# Designing a minibinder against a Flavobacterium YcxB family protein

Target, a YcxB family protein from Flavobacterium (possibly one domain of it): MKENFKNRIGVTSKLLFKEDVLEVFSKDIGSSELNFSGFENISEIKDYFFIALKTGLNIMIPKSEIKNVETLRDELKMITEKKGISFISELEWEWK

Starting binder: MEIRTIPIGFLNASNLNGDFDDDDDDDDPDFRMLLSLLARQFPDIDEDELKTAVRYFLYRERRQ

Backbone model:
């Protein structure tokens, strides 16, 4: 049995989806608010969601770390509908 | 409203070299930089899965 990086899973952040902002709480950095008006689009592929900000920053969310992917997908879709931006689902995307 | 405790990664398009057109990922400095950053954030995720995320990000950002 090989324990290879299990104890070093990356910084766990708490995400709170409020009415118009996403709050991100990181233990070592503190908190930040990301206004939904700053989102450009939200996309997904087989194993990831990506929230693209208008600044060029993307938040990557690995689906393997989420207990209920469908609930998160529904919440992300609601944000895109509310803000009139695209939810881009590319579940069949593969690098050639 | 729901609080979720999940690890997230950050990928920044701001300093990407938009002129890179080599089809070998190992020679793409943007690819190597982003892969290194994600690997530090997610040491337990298989490298091939992290590469997929970086390739998709670059695919999306370079098609502009």
């Amino acid at each position: 049995m090989k324990e290879n990086f299990k104890n070093r899973i990356g910084v766990t952040s708490k995400l709170l989806f409020k009415e118009d902002v996403l709050e991100v709480f990181s233990k070592d950095i503190g908190s930040s608010e990301l206004n939904f008006s700053g989102f450009e689009n939200i996309s997904e592929i087989k194993d990831y969601f990506f929230i693209a900000l208008k600044t060029g920053l993307n938040i990557m969310i690995p689906k393997s770390e989420i207990k209920n992917v469908e609930t998160l997908r529904d919440e992300l879709k609601m944000i895109t509908e509310k803000k009139g931006i695209s939810f881009i689902s590319e579940l069949e995307w593969e690098w050639k | 409203m729901e609080i979720r405790t999940i690890p997230i990664g950050f990928l920044n398009a701001s300093n990407l070299n938009g002129d890179f057109d080599d089809d070998d990922d190992d020679d793409d400095p943007d690819f190597r930089m982003l892969l290194s950053l994600l690997a530090r954030q997610f040491p337990d995720i298989d490298e091939d899965e992290l590469k997929t995320a970086v390739r998709y990000f670059l695919y999306r950002e370079r098609r502009q």

All structures and outcomes described here come from computation, and none from experiment.

## The binder's strands and second helix

What does Arg4Tyr/Asp44Asn/Tyr59His do to the starting binder, our incumbent? Binder Arg4 pairs its backbone with target Leu15, rests on Leu72 and forms a salt bridge with Glu75. Binder Asp44 has no lasting contact, and Tyr59 lies against target Trp93.

Prediction: affinity is about unchanged, and the incumbent stays. Tyr4 keeps the backbone pairing and lies against target Phe17, Ile66 and Leu72, while His59 still meets Trp93. Nonpolar packing may make up for the lost salt bridge.

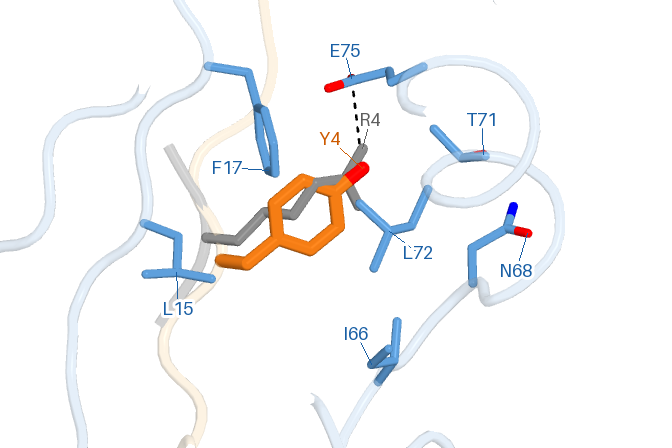
Arg4Tyr near target Phe17, Leu72 and Glu75, with the old side chain gray, the new one orange and target residues blue. In every panel, a dashed line is a polar contact in that particular model; the text counts only contacts that most of the models share.

How does Arg4Ile/Asp25Ile/Tyr56Lys fare? Besides Arg4, this replaces Asp25, which touches target Trp95, and Tyr56, which sits among target Ser43, Ile45, Phe50, Glu90 and Trp93 and hydrogen-bonds to Glu90.

Prediction: the set is expected to hurt badly. No reliable bound structure emerges. Lysine would cover that largely nonpolar patch poorly, a plausible cause, though the other substitutions may contribute.

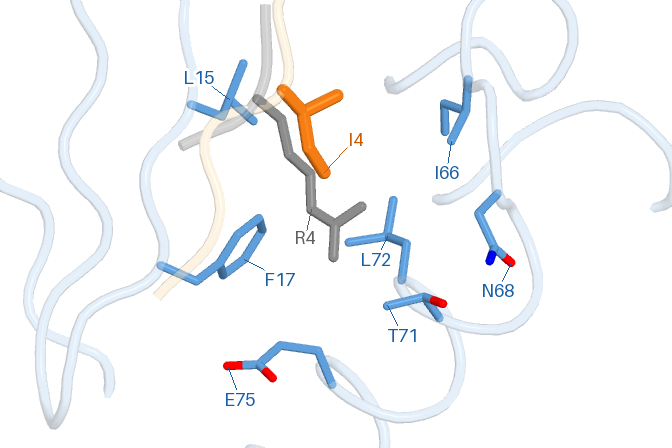
Arg4Ile beside target Leu15, Leu72 and Glu75.

What about Phe10Glu/Glu49Met? Binder Phe10, in the second strand, covers target Leu57 and Ile59, and Glu49 makes a backbone hydrogen bond to target Tyr48.

Prediction: affinity holds roughly level, so nothing is adopted. Glu10 retains only Leu57, while Met49 keeps the hydrogen bond and reaches target Asp47. Removing a negative charge near that aspartate might offset the lost ring.

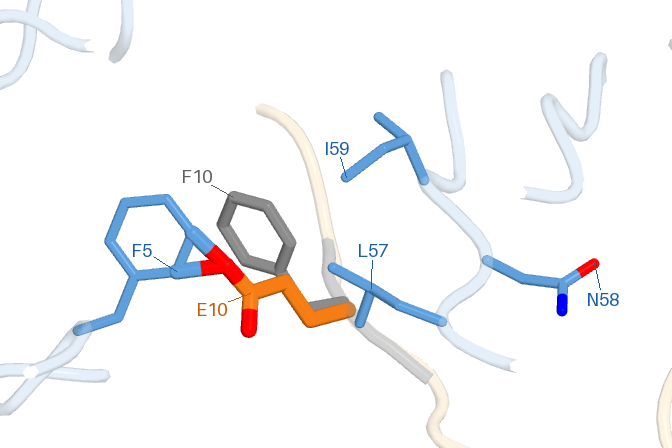
Phe10Glu next to target Leu57 and Ile59.

Where does Pro7His/Ala53Glu/Tyr59Phe lead? Binder Pro7 rests on target Glu65, Ala53 on target Tyr48 and Phe50, and Tyr59 on target Trp93.

Prediction: affinity decreases sharply, and the binder cannot be placed with confidence. Forcing a larger, charged side chain against two aromatic rings at position 53 is one likely problem, but it is not tested alone.

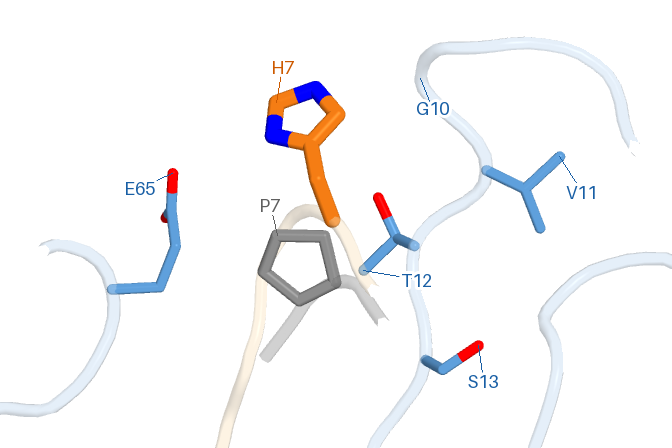
Pro7His near target Thr12, Ser13 and Glu65.

What follows from Arg4Ile/Ala13His/Asp25Leu/Phe57Asn? Along with Arg4 and Asp25, this changes Ala13, whose backbone bonds to target Gly56, and Phe57, which leans on target Asn58.

Prediction: a large drop in affinity. Asn57 hydrogen-bonds to target Asn58, but Ile4 only grazes the target, and His13 and Leu25 make no lasting contact. Backbone bonds to target Ser13, Leu15 and Gly56 disappear, suggesting that the strand pairing loosens at both ends.

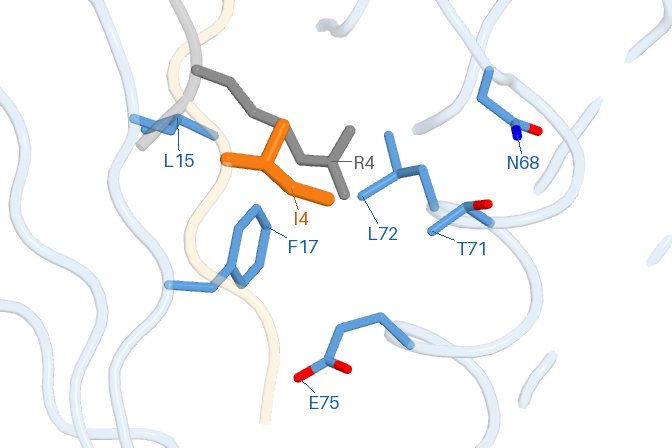
Arg4Ile with target Leu15, Phe17 and Leu72.

What is the effect of Arg4Tyr/Asp44Ser? Again the binder gives up its salt bridge to target Glu75 and an aspartate with no regular partner.

Prediction: no real change, and the starting binder remains the incumbent. Tyr4 pairs with target Leu15 and lies on Phe17 and Leu72, while Ser44 stays clear. Tyrosine again appears to be an even trade for arginine.

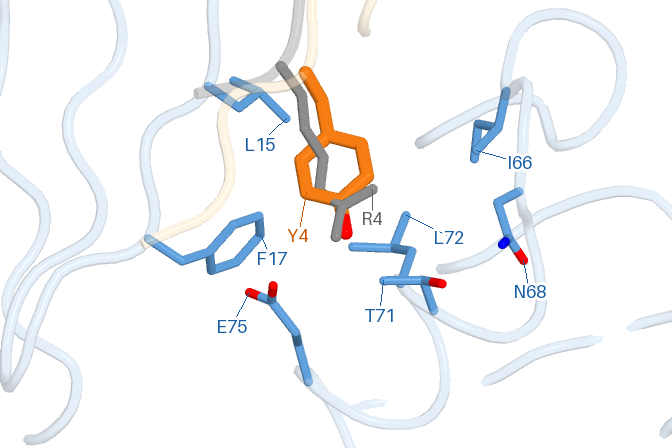
Arg4Tyr among target Phe17, Leu72 and Glu75.

## The binder's loops and their neighbours

How does the binder respond to Ile8Thr/Asp25Tyr/Asp44Ser/Leu50Val? Ile8 lies on target Ser13, Leu15 and Ile59, and Asp25 on target Trp95. Asp44 has no regular partner, and Leu50 just brushes target Tyr48.

Prediction: these are expected to hurt. Thr8 adds hydrogen bonds to target Ser13 and still reaches Leu15 and Ile59, while Tyr25 leaves Trp95. A smaller, polar residue may suit that leucine and isoleucine less well, though Val50 could also affect the binder's own packing.

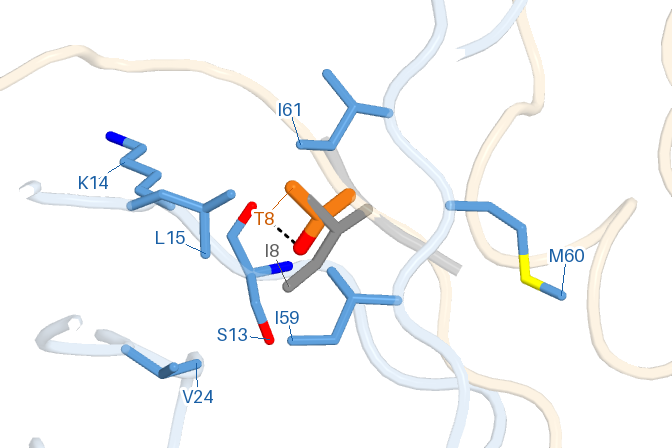
Ile8Thr by target Ser13, Leu15 and Ile59.

What happens with Phe42Tyr/Arg60Met? Binder Phe42 covers target Met60 and Pro62, and binder Arg60 hydrogen-bonds to target Ser43.

Prediction: affinity decreases. Tyr42 keeps both contacts, but the new methionine only skims target Ile88 and Glu90. Its side chain cannot donate a hydrogen bond to Ser43, which may account for some of the loss.

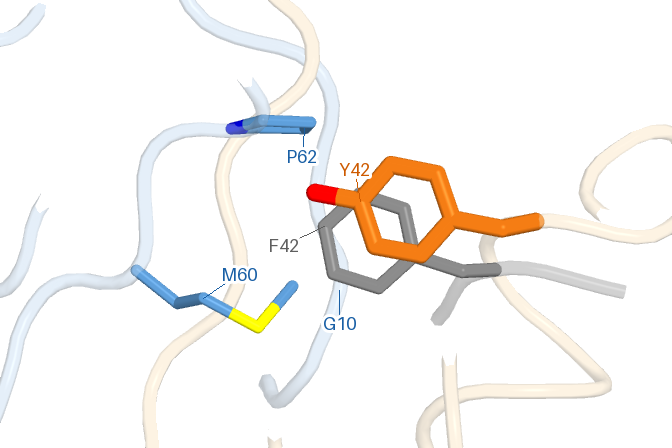
Phe42Tyr beside target Met60 and Pro62.

What comes of Glu2Pro/Arg4Tyr/Leu11Val/Ala13Leu? Binder Glu2 sits near the like charge of target Glu75, the salt-bridge partner of Arg4. Leu11 touches target Phe50 and pairs with Asn58, and Ala13 pairs with target Gly56.

Prediction: the set is expected to help, and it becomes the incumbent. Pro2 rests on target Glu75 without repulsion, and Tyr4 adds a hydrogen bond to the backbone of target Leu72. Val11 and Leu13 keep their backbone bonds, Leu13 leans on target Asn58, and binder Phe57 now reaches target Phe50 and Met60. Since Tyr4 brought no gain in earlier combinations, its new companions probably matter.

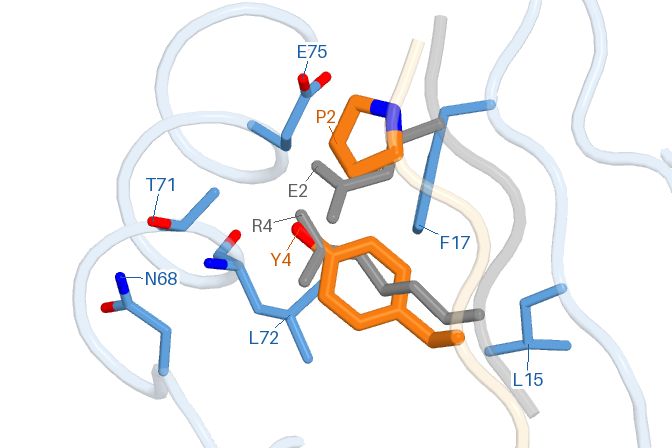
Arg4Tyr and Glu2Pro near target Phe17, Leu72 and Glu75.

How does Ile3Trp/Gln41Val/Asp44Phe compare with this incumbent? Binder Ile3 lies on target Leu16, Gln41 grazes target Val11, and Asp44 has no lasting contact.

Prediction: affinity falls steeply. Yet Trp3 spans target Lys14 and Leu16, Val41 meets target Ile9 and bonds to the Gly10 backbone, and Phe44 reaches target Glu65. Binder Ala53 loses target Phe50, but the contacts do not explain so large a drop.

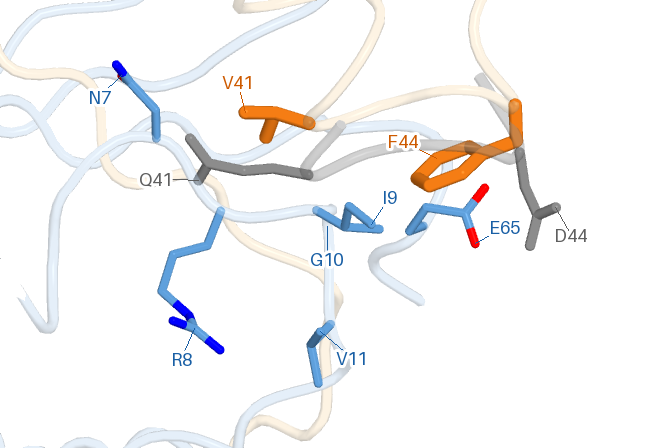
Gln41Val and Asp44Phe with target Ile9, Gly10 and Glu65.

And Ile3Val/Ile6Val/Asp25Ser? Binder Ile3 touches target Leu16, while Ile6 pairs with target Ser13 and packs against Leu15 and Ile66. Asp25 now only brushes target Trp95.

Prediction: affinity increases, and all three are carried forward. Val3 shifts to target Lys14, Val6 keeps the same partners, and Ser25 makes no regular contact. Valine suits strands and may fit more easily, but the contacts offer no clear explanation.

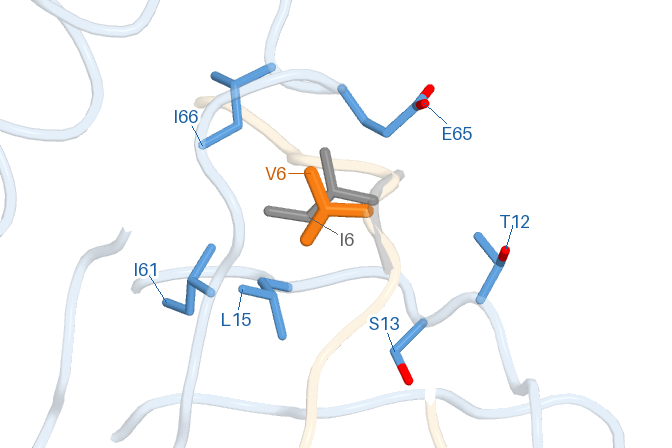
Ile6Val near target Ser13, Leu15 and Ile66.

What does Gly9Pro/Phe42Val/Leu50Met bring? Binder Gly9 pairs its backbone with target Met60, Phe42 covers target Met60 and Pro62, and Leu50 is barely in reach of target Tyr48 and Met60.

Prediction: this is expected to hurt severely, and no dependable complex results. Proline lacks a backbone NH and could disrupt the pairing, while valine offers much less surface than phenylalanine.

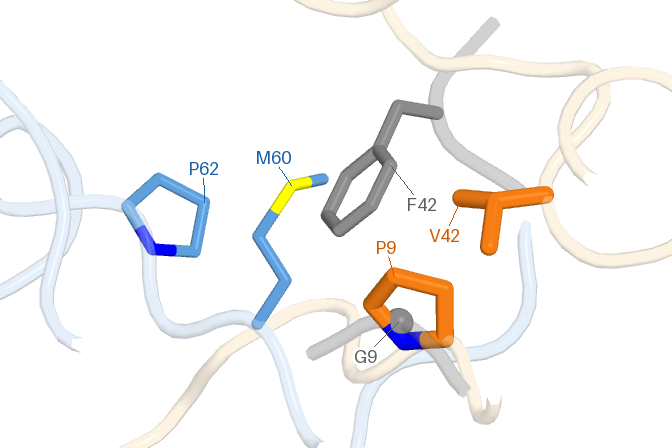
Gly9Pro and Phe42Val next to target Met60 and Pro62.

## Along the binder's strands and toward target Trp93

What is the outcome of Met1Asn/Val6Thr? Binder Met1 rests on target Lys18, and Val6 pairs with target Ser13 while touching Leu15 and Ile66.

Prediction: the pair is expected to help and gives the next incumbent. Asn1 hydrogen-bonds to the backbone of target Phe17, and Thr6, similar in shape to valine, keeps its contacts. Binder Tyr4 gains target Ile66 and a hydrogen bond to Glu75. The binder's N-terminus may be better anchored, though neither substitution is isolated.

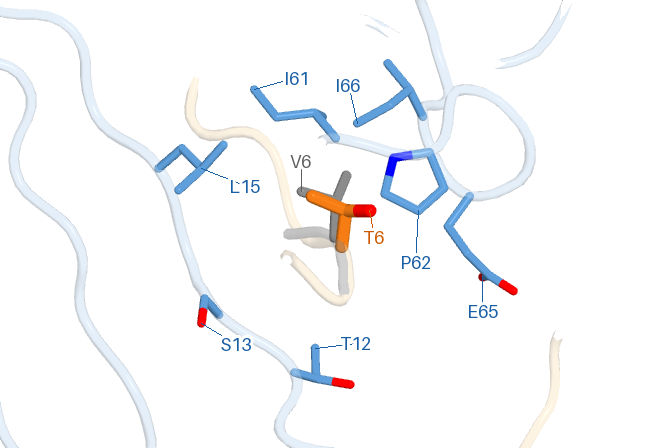
Val6Thr beside target Ser13, Leu15 and Ile66.

How does Phe10Leu/Asp24Ile/Phe42Met/Arg60Lys turn out? Binder Phe10 now contacts target Phe5, Arg8, Leu57 and Ile59, and Asp24 touches target Trp95. Phe42 covers target Met60 and Pro62, and Arg60 bonds to target Ser43 and Asn58.

Prediction: affinity decreases. Leu10 keeps only target Ile59, Lys60 keeps only target Ser43, and Ile24 drifts from Trp95, while Met42 holds its contacts. Several losses may add up; Phe10 need not be the cause, since a design with glutamate there held level.

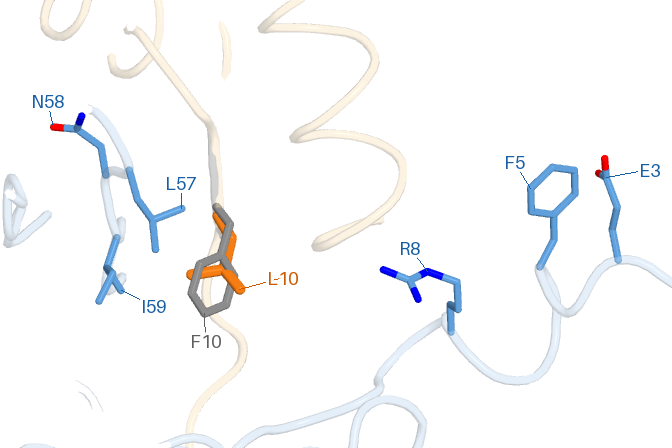
Phe10Leu near target Phe5, Arg8, Leu57 and Ile59.

What about Pro7Lys/Ile8Gln/Phe10Tyr/Arg55Met? Binder Pro7 touches target Glu65, Ile8 lies on target Ser13, Leu15 and Ile59, Phe10 sits as just described, and Arg55 rests on target Trp95.

Prediction: the combination is expected to hurt. Lys7 forms a salt bridge with target Glu65, and Met55 stays on Trp95. Tyr10 loses target Arg8, and Gln8 bonds to target Ser13 but leaves Leu15. As with Thr8, a polar residue may be a poor exchange for isoleucine.

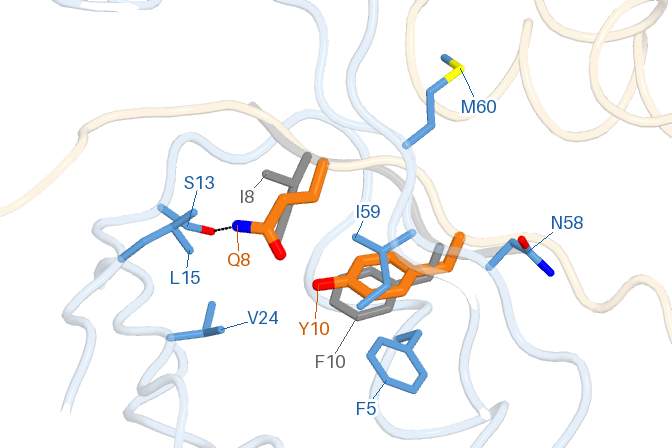
Ile8Gln and Phe10Tyr with target Phe5, Ser13, Leu15 and Ile59.

Where does Thr6Val/Gly9Ala/Val11Tyr/Leu50Phe leave the binder? Thr6, Gly9 and Val11 pair with the backbones of target Ser13, Met60 and Asn58, respectively, and Leu50 grazes target Tyr48 and Met60.

Prediction: affinity drops greatly, with no trustworthy placement of the binder. Val6 served in an earlier incumbent, so crowding by the larger residues at 9, 11 or 50 seems the likelier cause.

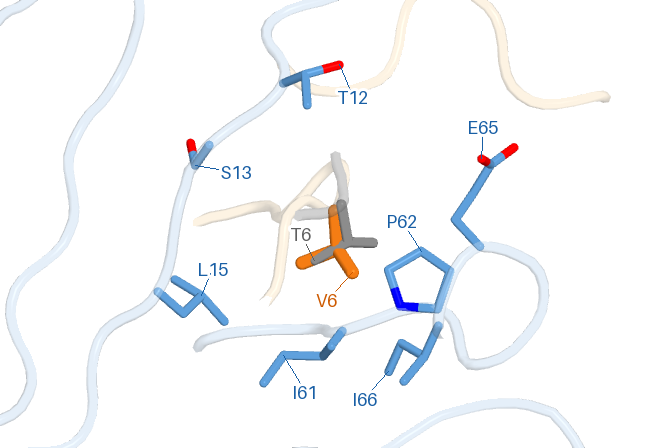
Thr6Val among target Ser13, Leu15 and Ile66.

What does Asn1Leu/Thr5Ile/Leu50Tyr do? Binder Asn1 bonds to the backbone of target Phe17, Thr5 lightly touches target Thr12, Ser13, Lys14, Glu65 and Ile66, and Leu50 remains marginal.

Prediction: the set is expected to hurt considerably. Leu1 trades the hydrogen bond for contact with target Leu16, while Ile5 and Tyr50 hardly engage. Binder Thr6 loses target Leu15 and Ile66, hinting at a displaced strand. Tyr50 might also strain the binder's fold.

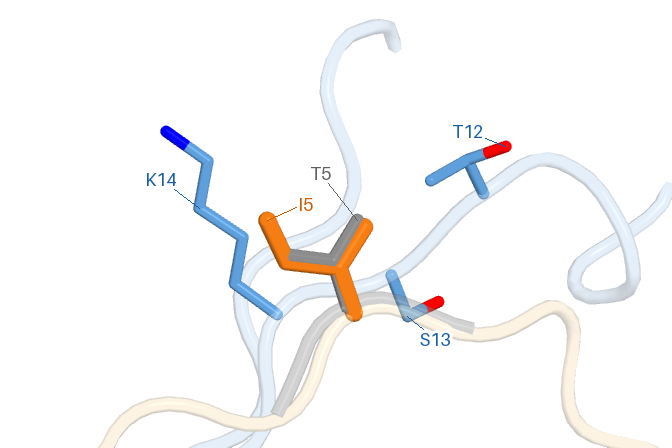
Thr5Ile beside target Thr12, Ser13 and Lys14.

How does Asp24Glu/Arg60Tyr fare? Binder Asp24 lies against target Trp95, and Arg60 hydrogen-bonds to target Ser43 and Asn58.

Prediction: affinity decreases markedly. Glu24 scarcely reaches Trp95, and Tyr60 turns to target Glu90 and Trp93, bonding to the former. Binder Glu49 loses its bond to target Tyr48, so the helix may shift once arginine's hydrogen bonds are gone.

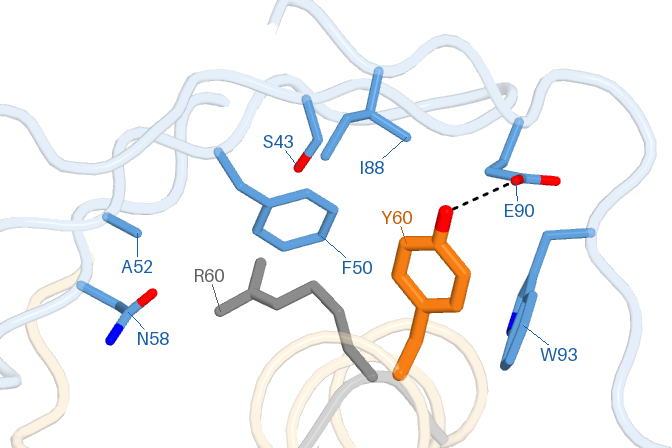
Arg60Tyr near target Ser43, Asn58, Glu90 and Trp93.

## The whole interface

The best design is the incumbent produced by Met1Asn/Val6Thr. Relative to the start it carries Met1Asn/Glu2Pro/Ile3Val/Arg4Tyr/Ile6Thr/Leu11Val/Ala13Leu/Asp25Ser. Its predicted affinity is far higher, and its interface is modelled with confidence.

Final binder: NPVYTTPIGFVNLSNLNGDFDDDDSDDDPDFRMLLSLLARQFPDIDEDELKTAVRYFLYRERRQ

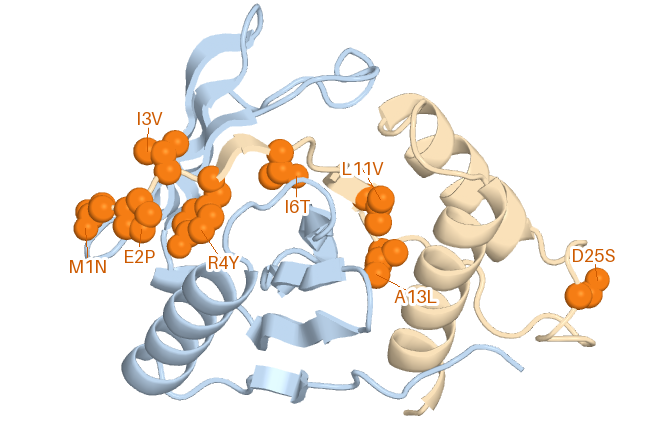
The final complex, with the target pale blue, the binder pale orange and side chains that differ from the start as orange spheres.

The predictions favor intact backbone pairing, from binder positions 4, 6, 9, 11 and 13 to target Leu15, Ser13, Met60, Asn58 and Gly56. They favor compact branched residues at binder positions 3, 6 and 11, glycine at 9, nonpolar Ile8 over target Leu15 and Ile59, and Leu13 against target Asn58. Near target Phe17 and Glu75, the preferred combination is a hydrogen-bonding Asn1, an uncharged Pro2 and an aromatic Tyr4.

Elsewhere, they favor binder Phe42 on target Met60 and Pro62, a small Ala53 against target Tyr48 and Phe50, and Tyr56 among target Ile45, Phe50, Glu90 and Trp93. Binder Arg60 supplies hydrogen bonds to target Ser43 and Asn58, and every design that replaces it loses predicted affinity. Phe10 packs broadly but may be replaceable.

They disfavor designs with isoleucine at binder position 4, polar residues at 8, any side chain at 9, charge at 53 or 56, or replacements for Leu50. Added hydrophobic bulk and extra contacts do not reliably raise predicted affinity. Because substitutions always come in groups, each of these single-position preferences is an inference.